The target is human Pleckstrin homology-like domain family B member 1 (PHLDB1).

Target sequence: SKVCRGYLVKMGGKIKSWKKRWFVFDRLKRTLSYYVDKHETKLKGVIYFQAIEEVYYDHLRSAAKKRFFRFTMVTESPNPALTFCVKTHDRLYYMVAPSAEAMRIWMDVIVTGAE

Starting nanobody, numbered sequentially along the chain: EVQLVESGGGLVQPGGSLRLSCAASGFDFDVAWMSWVRQAPGKGLEWIGRIYSHGSTNYNPSLKSLVTISRDNSKNTLYLQMNSLRAEDTATYYCARDIKFIKNYKTGETTMYMDVWGQGTTVTVSS

Here is the predicted structure of the unmutated complex.
Amino acid sequence: SKVCRGYLVKMGGKIKSWKKRWFVFDRLKRTLSYYVDKHETKLKGVIYFQAIEEVYYDHLRSAAKKRFFRFTMVTESPNPALTFCVKTHDRLYYMVAPSAEAMRIWMDVIVTGAE
Amino acid sequence: EVQLVESGGGLVQPGGSLRLSCAASGFDFDVAWMSWVRQAPGKGLEWIGRIYSHGSTNYNPSLKSLVTISRDNSKNTLYLQMNSLRAEDTATYYCARDIKFIKNYKTGETTMYMDVWGQGTTVTVSS
């Protein structure tokens, strides 16, 4: 699809807490934007497709949490099985999807957008 | 615990077709990105293509006309259909789980980190 909209929970940038944000993926504009809520009146950030360096999911690291203590502290998600990561030049974004279906949709659209 | 098992390899004549299967277990296949990779005797690994969780694909341009990747999430199975096979397609074919997409945003070069591989299935194209 050309546009995908929905809530994801993400780790905040300056204040390290999990925040619910309304994400808008737009294939034509080539952006992944996020807003305070679904009314899309207060933009909180924009991820340009060309800035995306990595997209990966975190459930594979559960068995290795002890060995990677800092990753455990950074990736202590309210739902680790539904958490995925997007790395840009400037920042590592941690996002939690509301369901497995939502997770697969968001990961797929983001990766195909960044290709 | 996480396991991928390829099957369907064998001897096939030039011009023939073959479908390979990859049975997945021990992880949530429905959300996984999956790739096929091959290795011809004495050569390095050659990426064939990948399939995203909802079924869209991305192929190695040099192989795109010869292959189709598909998946059946209800059976936890990945497939590789190969047509118009040539002697140069003789190789061991592996399925692999992709866990990390990596892109050099300046050059556009992309790659995947593949954490689990199957044992491979051998395809020989010969008269």

All structures and binding effects described here are computed, not measured.

The first mutant changes His54 to Arg in the binder's CDR2, and computed binding goes up. Histidine hydrogen bonds to target Asp108 through both backbone and side chain. Arginine keeps the backbone bond and packs against target Ile105 and Asp108. Its length and positive charge plausibly suit this stretch of helix, where a hydrophobic residue lies near an acidic one. The mutant becomes the current lead.

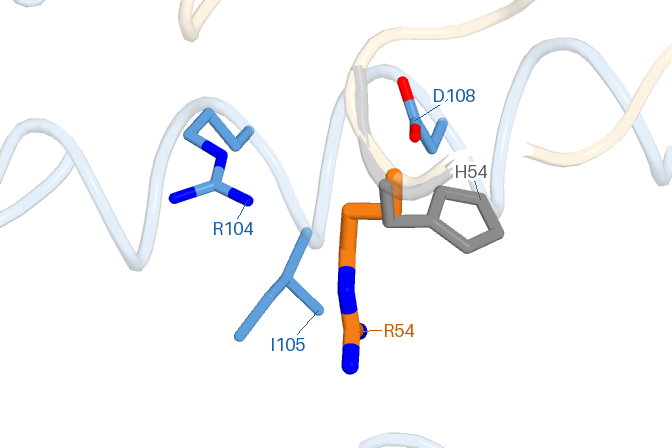
His54 to Arg beside target Arg104, Ile105 and Asp108, with the old side chain gray, the new one orange and target residues blue. Each close-up shows one of several predicted models, with close polar atoms joined by dashes; a bond that most other predictions lack is treated as absent in the text.

Changing Tyr52 to His together with Ser53 to Gly, both in CDR2, gives a mutant that ranks far lower. In the current lead, Tyr52 rests on target Val111, Thr112 and Glu115 and hydrogen bonds to that glutamate, while Ser53 touches target Arg104 and hydrogen bonds to Asp108. The mutant cannot be placed reliably on the target. Losing either hydroxyl could matter, but the effects cannot be separated, and both edits are dropped.

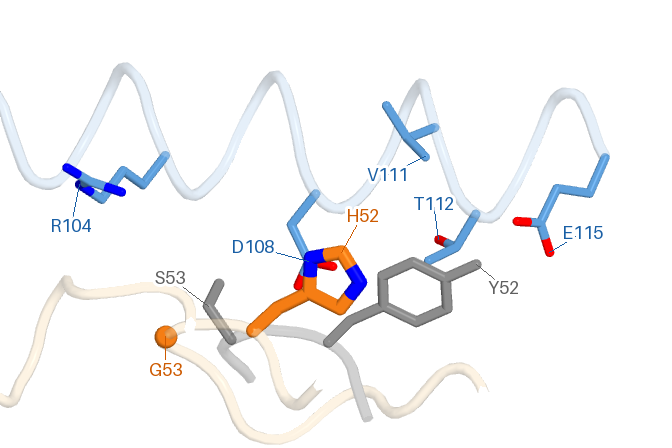
Tyr52 to His and Ser53 to Gly, with target Arg104, Asp108, Val111, Thr112 and Glu115.

The single edit Ser53 to Glu is predicted to be strongly deleterious. Serine's small hydroxyl bonds to target Asp108, whereas glutamate would bring a longer, negatively charged side chain toward that carboxylate. Repulsion and crowding are reasonable inferences, although there is no dependable bound structure in which to check them. Serine stays.

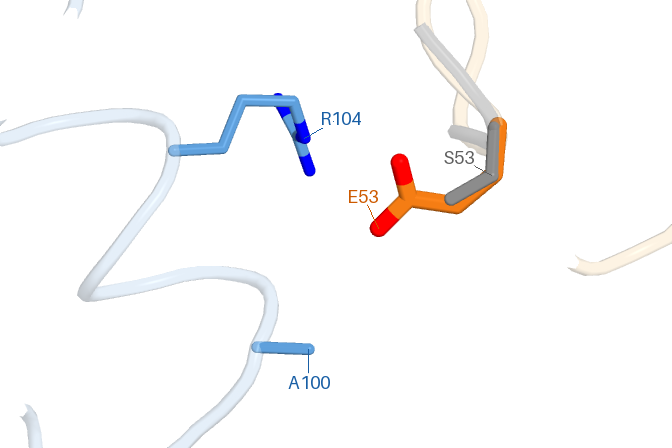
Ser53 to Glu near target Ala100 and Arg104, with the old binder superposed on the new pose.

With Phe101 to Gln in CDR3, predicted affinity is much lower. Phenylalanine pairs its backbone with that of target Val55 and sets its ring among Val55, Val111, Ala114 and Glu115. The polar glutamine is probably a poor substitute in this largely nonpolar patch between strand and helix, and the mutant's placement is uncertain. The current lead is unchanged.

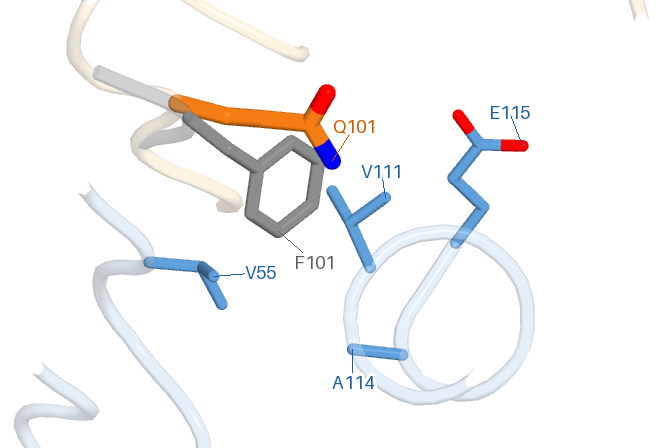
Phe101 to Gln, with target Val55, Val111, Ala114 and Glu115.

When Ser53 to Thr in CDR2 is combined with Tyr105 to Pro in CDR3, the modelled interface improves. Threonine preserves serine's bonds to target Asp108, packs against that residue and adds a hydrogen bond to the backbone of target Arg104, although binder Arg54 stops packing on Asp108. Tyr105 lies against target Glu53 and His89, whereas proline only grazes Glu53. Keeping a hydroxyl while adding a methyl group may give a closer fit, and proline may stiffen its loop, but neither edit can be credited alone. Both enter the current lead.

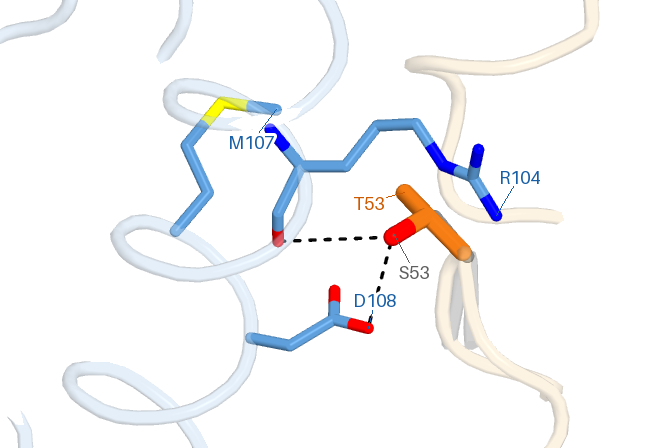
Ser53 to Thr, with target Arg104, Met107 and Asp108.

Next comes Thr53 to Asp, and computed binding goes down sharply. Threonine can donate a hydrogen bond to target Asp108 or to the backbone of Arg104. Charged aspartate cannot, and the mutant has no trustworthy binding geometry. Because aspartate is close to threonine in size, this result and the earlier one with glutamate suggest that negative charge is poorly tolerated beside Asp108. Threonine is retained.

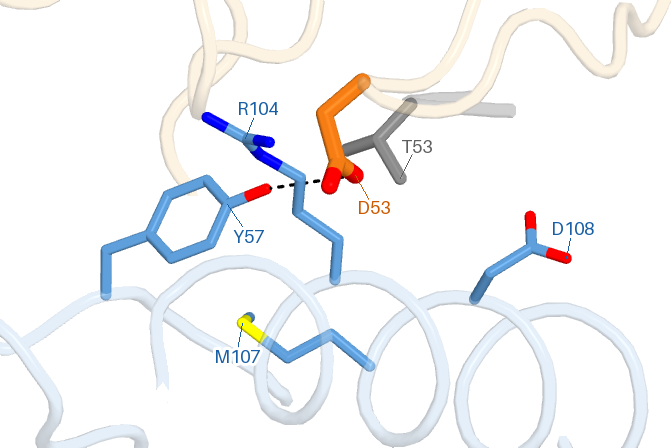
Thr53 to Asp, with target Tyr57, Arg104, Met107 and Asp108.

A mutant carrying Phe101 to Tyr ranks lower than the current lead. Tyrosine keeps phenylalanine's packing partners and its backbone bond to target Val55, and it adds contact with target Glu54 and a hydrogen bond to the backbone of Ala114. These contacts do not explain the decline. One possibility is that taking the hydroxyl out of water costs more than its new bond repays. The edit is set aside.

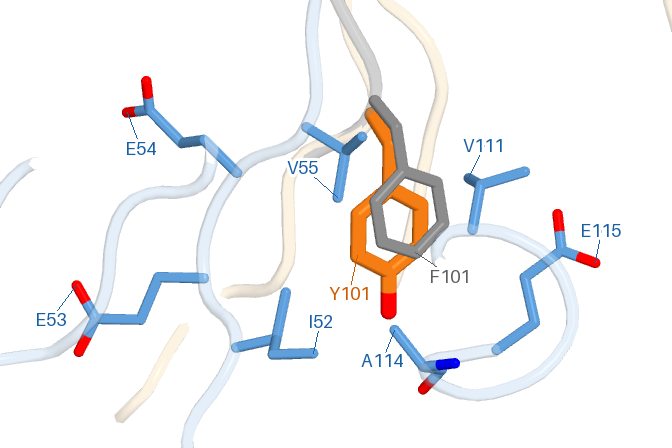
Phe101 to Tyr, with target residues including Glu54, Val55, Val111, Ala114 and Glu115.

Met112 to Trp, in the binder's CDR3, is predicted to be beneficial. Methionine scarcely reaches target Val111, whereas the broad indole ring packs against it. Better cover for this hydrophobic side chain appears to outweigh losses elsewhere: binder Tyr52 no longer packs on target Asp108, and binder Asn58 gives up its hydrogen bond to target Glu115. Trp112 is carried forward.

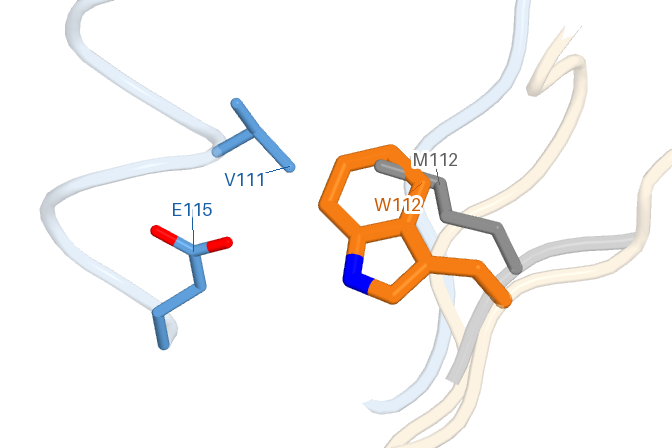
Met112 to Trp, with target Val111 and Glu115.

After the edit Phe101 to Ile, the modelled interface deteriorates. Isoleucine holds the backbone bond to target Val55 and still touches Val55, Val111 and Glu115, but it misses Ala114. Binder Trp33 also loses contact with target Val55. The penalty is milder than with glutamine, which suggests that hydrophobicity supplies part of what this site needs and phenylalanine's larger, flat ring supplies more. The current lead keeps Phe101.

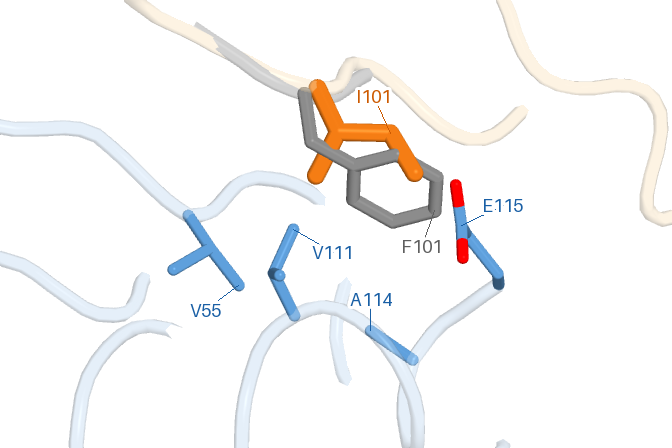
Phe101 to Ile, with target Val55, Val111, Ala114 and Glu115.

Pairing Trp33 to Val in CDR1 with Thr53 to Asn in CDR2 makes predicted affinity far lower. Tryptophan spans target Val55, Tyr57, Met107 and Val111 and hydrogen bonds to Asp108, while valine merely brushes Val111. Asparagine keeps the bond to the backbone of target Arg104 but none of threonine's contacts with Asp108. The binder shifts, and its Lys100 loses a salt bridge to target Glu54. Removing the large ring is a plausible cause, though either edit may contribute, and neither is kept.

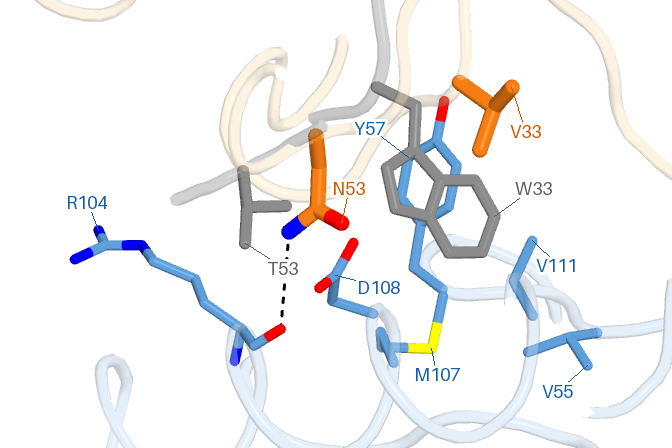
Trp33 to Val and Thr53 to Asn, with target Val55, Tyr57, Arg104, Met107, Asp108 and Val111.

Together, Val31 to Ile in CDR1 and Ile99 to Tyr in CDR3 are predicted to be roughly neutral. Ile31 touches target Met103 and Arg104, just as valine does. Tyr99 gains packing on target Tyr56 and a hydrogen bond to Lys65, but it loses contact with Ser62, and a side-chain bond replaces the backbone pairing with Tyr57. Gains and losses may cancel, and the current lead stands.

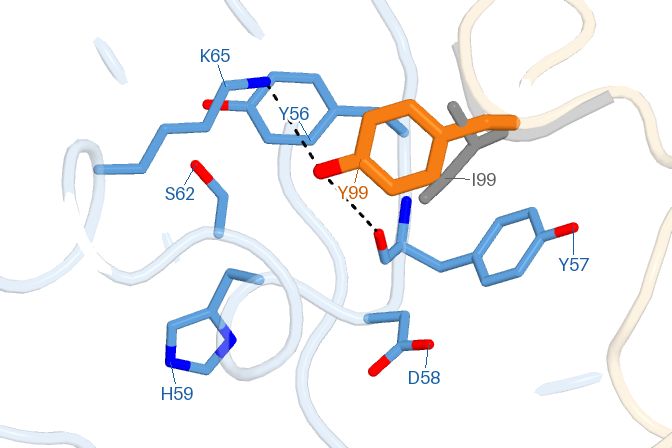
Ile99 to Tyr, with target Tyr56, Tyr57, Asp58, His59, Ser62 and Lys65.

The mutant with Val31 to Leu and Ala32 to Tyr, neighbors in CDR1, ranks higher. Leucine keeps valine's contact with target Met103, trades Arg104 for Ala100 and hydrogen bonds through its backbone to Tyr57. Where alanine hardly meets target Tyr57, tyrosine packs against both Tyr57 and His59, perhaps filling unused space beside these rings. Elsewhere, binder Arg54 gains a salt bridge to target Asp108, and binder Ile102 meets target Glu54. The edits' separate contributions are unknown, and both join the current lead.

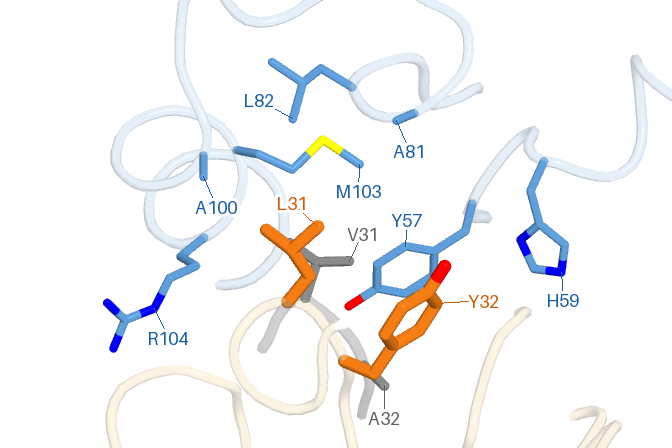
Val31 to Leu and Ala32 to Tyr, with target residues including Tyr57, His59, Ala100, Met103 and Arg104.

Ile102 to Arg in CDR3 leaves computed binding about the same. Both side chains lie against target Glu54, and arginine forms no salt bridge with it despite the opposite charge. Proximity to an acidic residue is apparently not enough to make a positive charge useful here. Isoleucine remains.

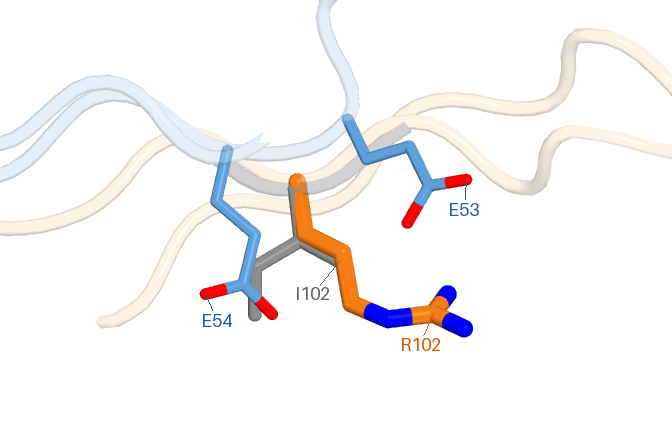
Ile102 to Arg, with target Glu53 and Glu54.

For Thr53 to His, predicted affinity is lower. Histidine retains hydrogen bonds to target Asp108 and the backbone of Arg104, and it also reaches Tyr57 and Met107. Although some contacts form elsewhere, binder Leu31 parts from target Met103, binder Trp33 from target Val55, and binder Arg54 loses its salt bridge to target Asp108. The bulkier ring may make its own contacts at its neighbors' expense. The edit is not kept.

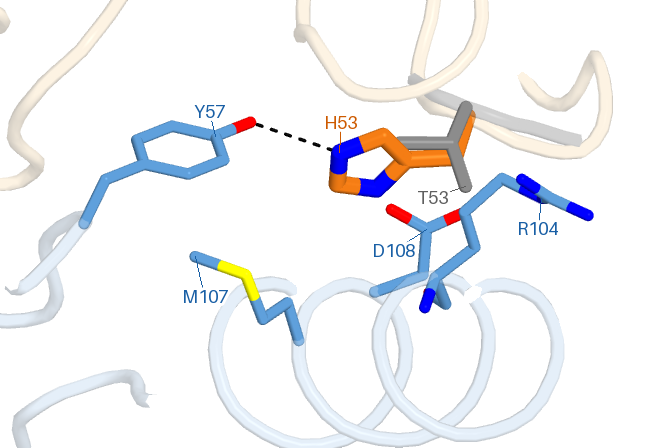
Thr53 to His, with target Tyr57, Arg104, Met107 and Asp108.

The best design overall carries Val31 to Leu, Ala32 to Tyr, Ser53 to Thr, His54 to Arg, Tyr105 to Pro and Met112 to Trp. It ranks far higher than the starting nanobody, and its interface is predicted with confidence.

Final sequence: EVQLVESGGGLVQPGGSLRLSCAASGFDFDLYWMSWVRQAPGKGLEWIGRIYTRGSTNYNPSLKSLVTISRDNSKNTLYLQMNSLRAEDTATYYCARDIKFIKNPKTGETTWYMDVWGQGTTVTVSS

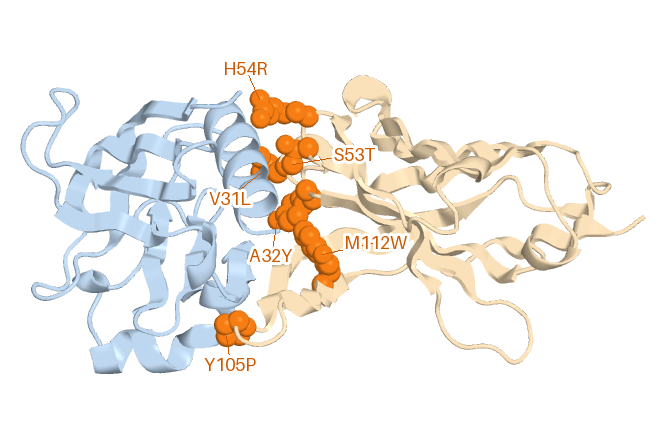
The whole final complex, with the target pale blue, the binder pale orange and side chains that differ from the start as orange spheres.

The predictions favor a binder that engages both the target helix around Asp108 and the target strand from Glu53 to Tyr57. At the helix, they favor a small hydroxyl-bearing side chain at binder position 53, threonine in the best design, with arginine at 54 to complement the aspartate. Binder Tyr52 covers target Val111 and Thr112 and bonds to Glu115. Along the strand, binder Ile99, Phe101 and Lys103 pair backbone to backbone with target Tyr57, Val55 and Glu53, while binder Lys100 forms a salt bridge to target Glu54.

The hydrophobic surface around target Val55 and Val111 is best served in these models by large aromatic groups: binder Trp33, Phe101 and Trp112. Binder Leu31 and Tyr32, favored as a pair, extend the packing toward target Ala100 and His59. The changes to avoid are acidic or bulky residues at binder position 53, more polar or smaller replacements for Phe101, and paired edits that shrink Trp33 or Tyr52 while removing the hydroxyl at position 53.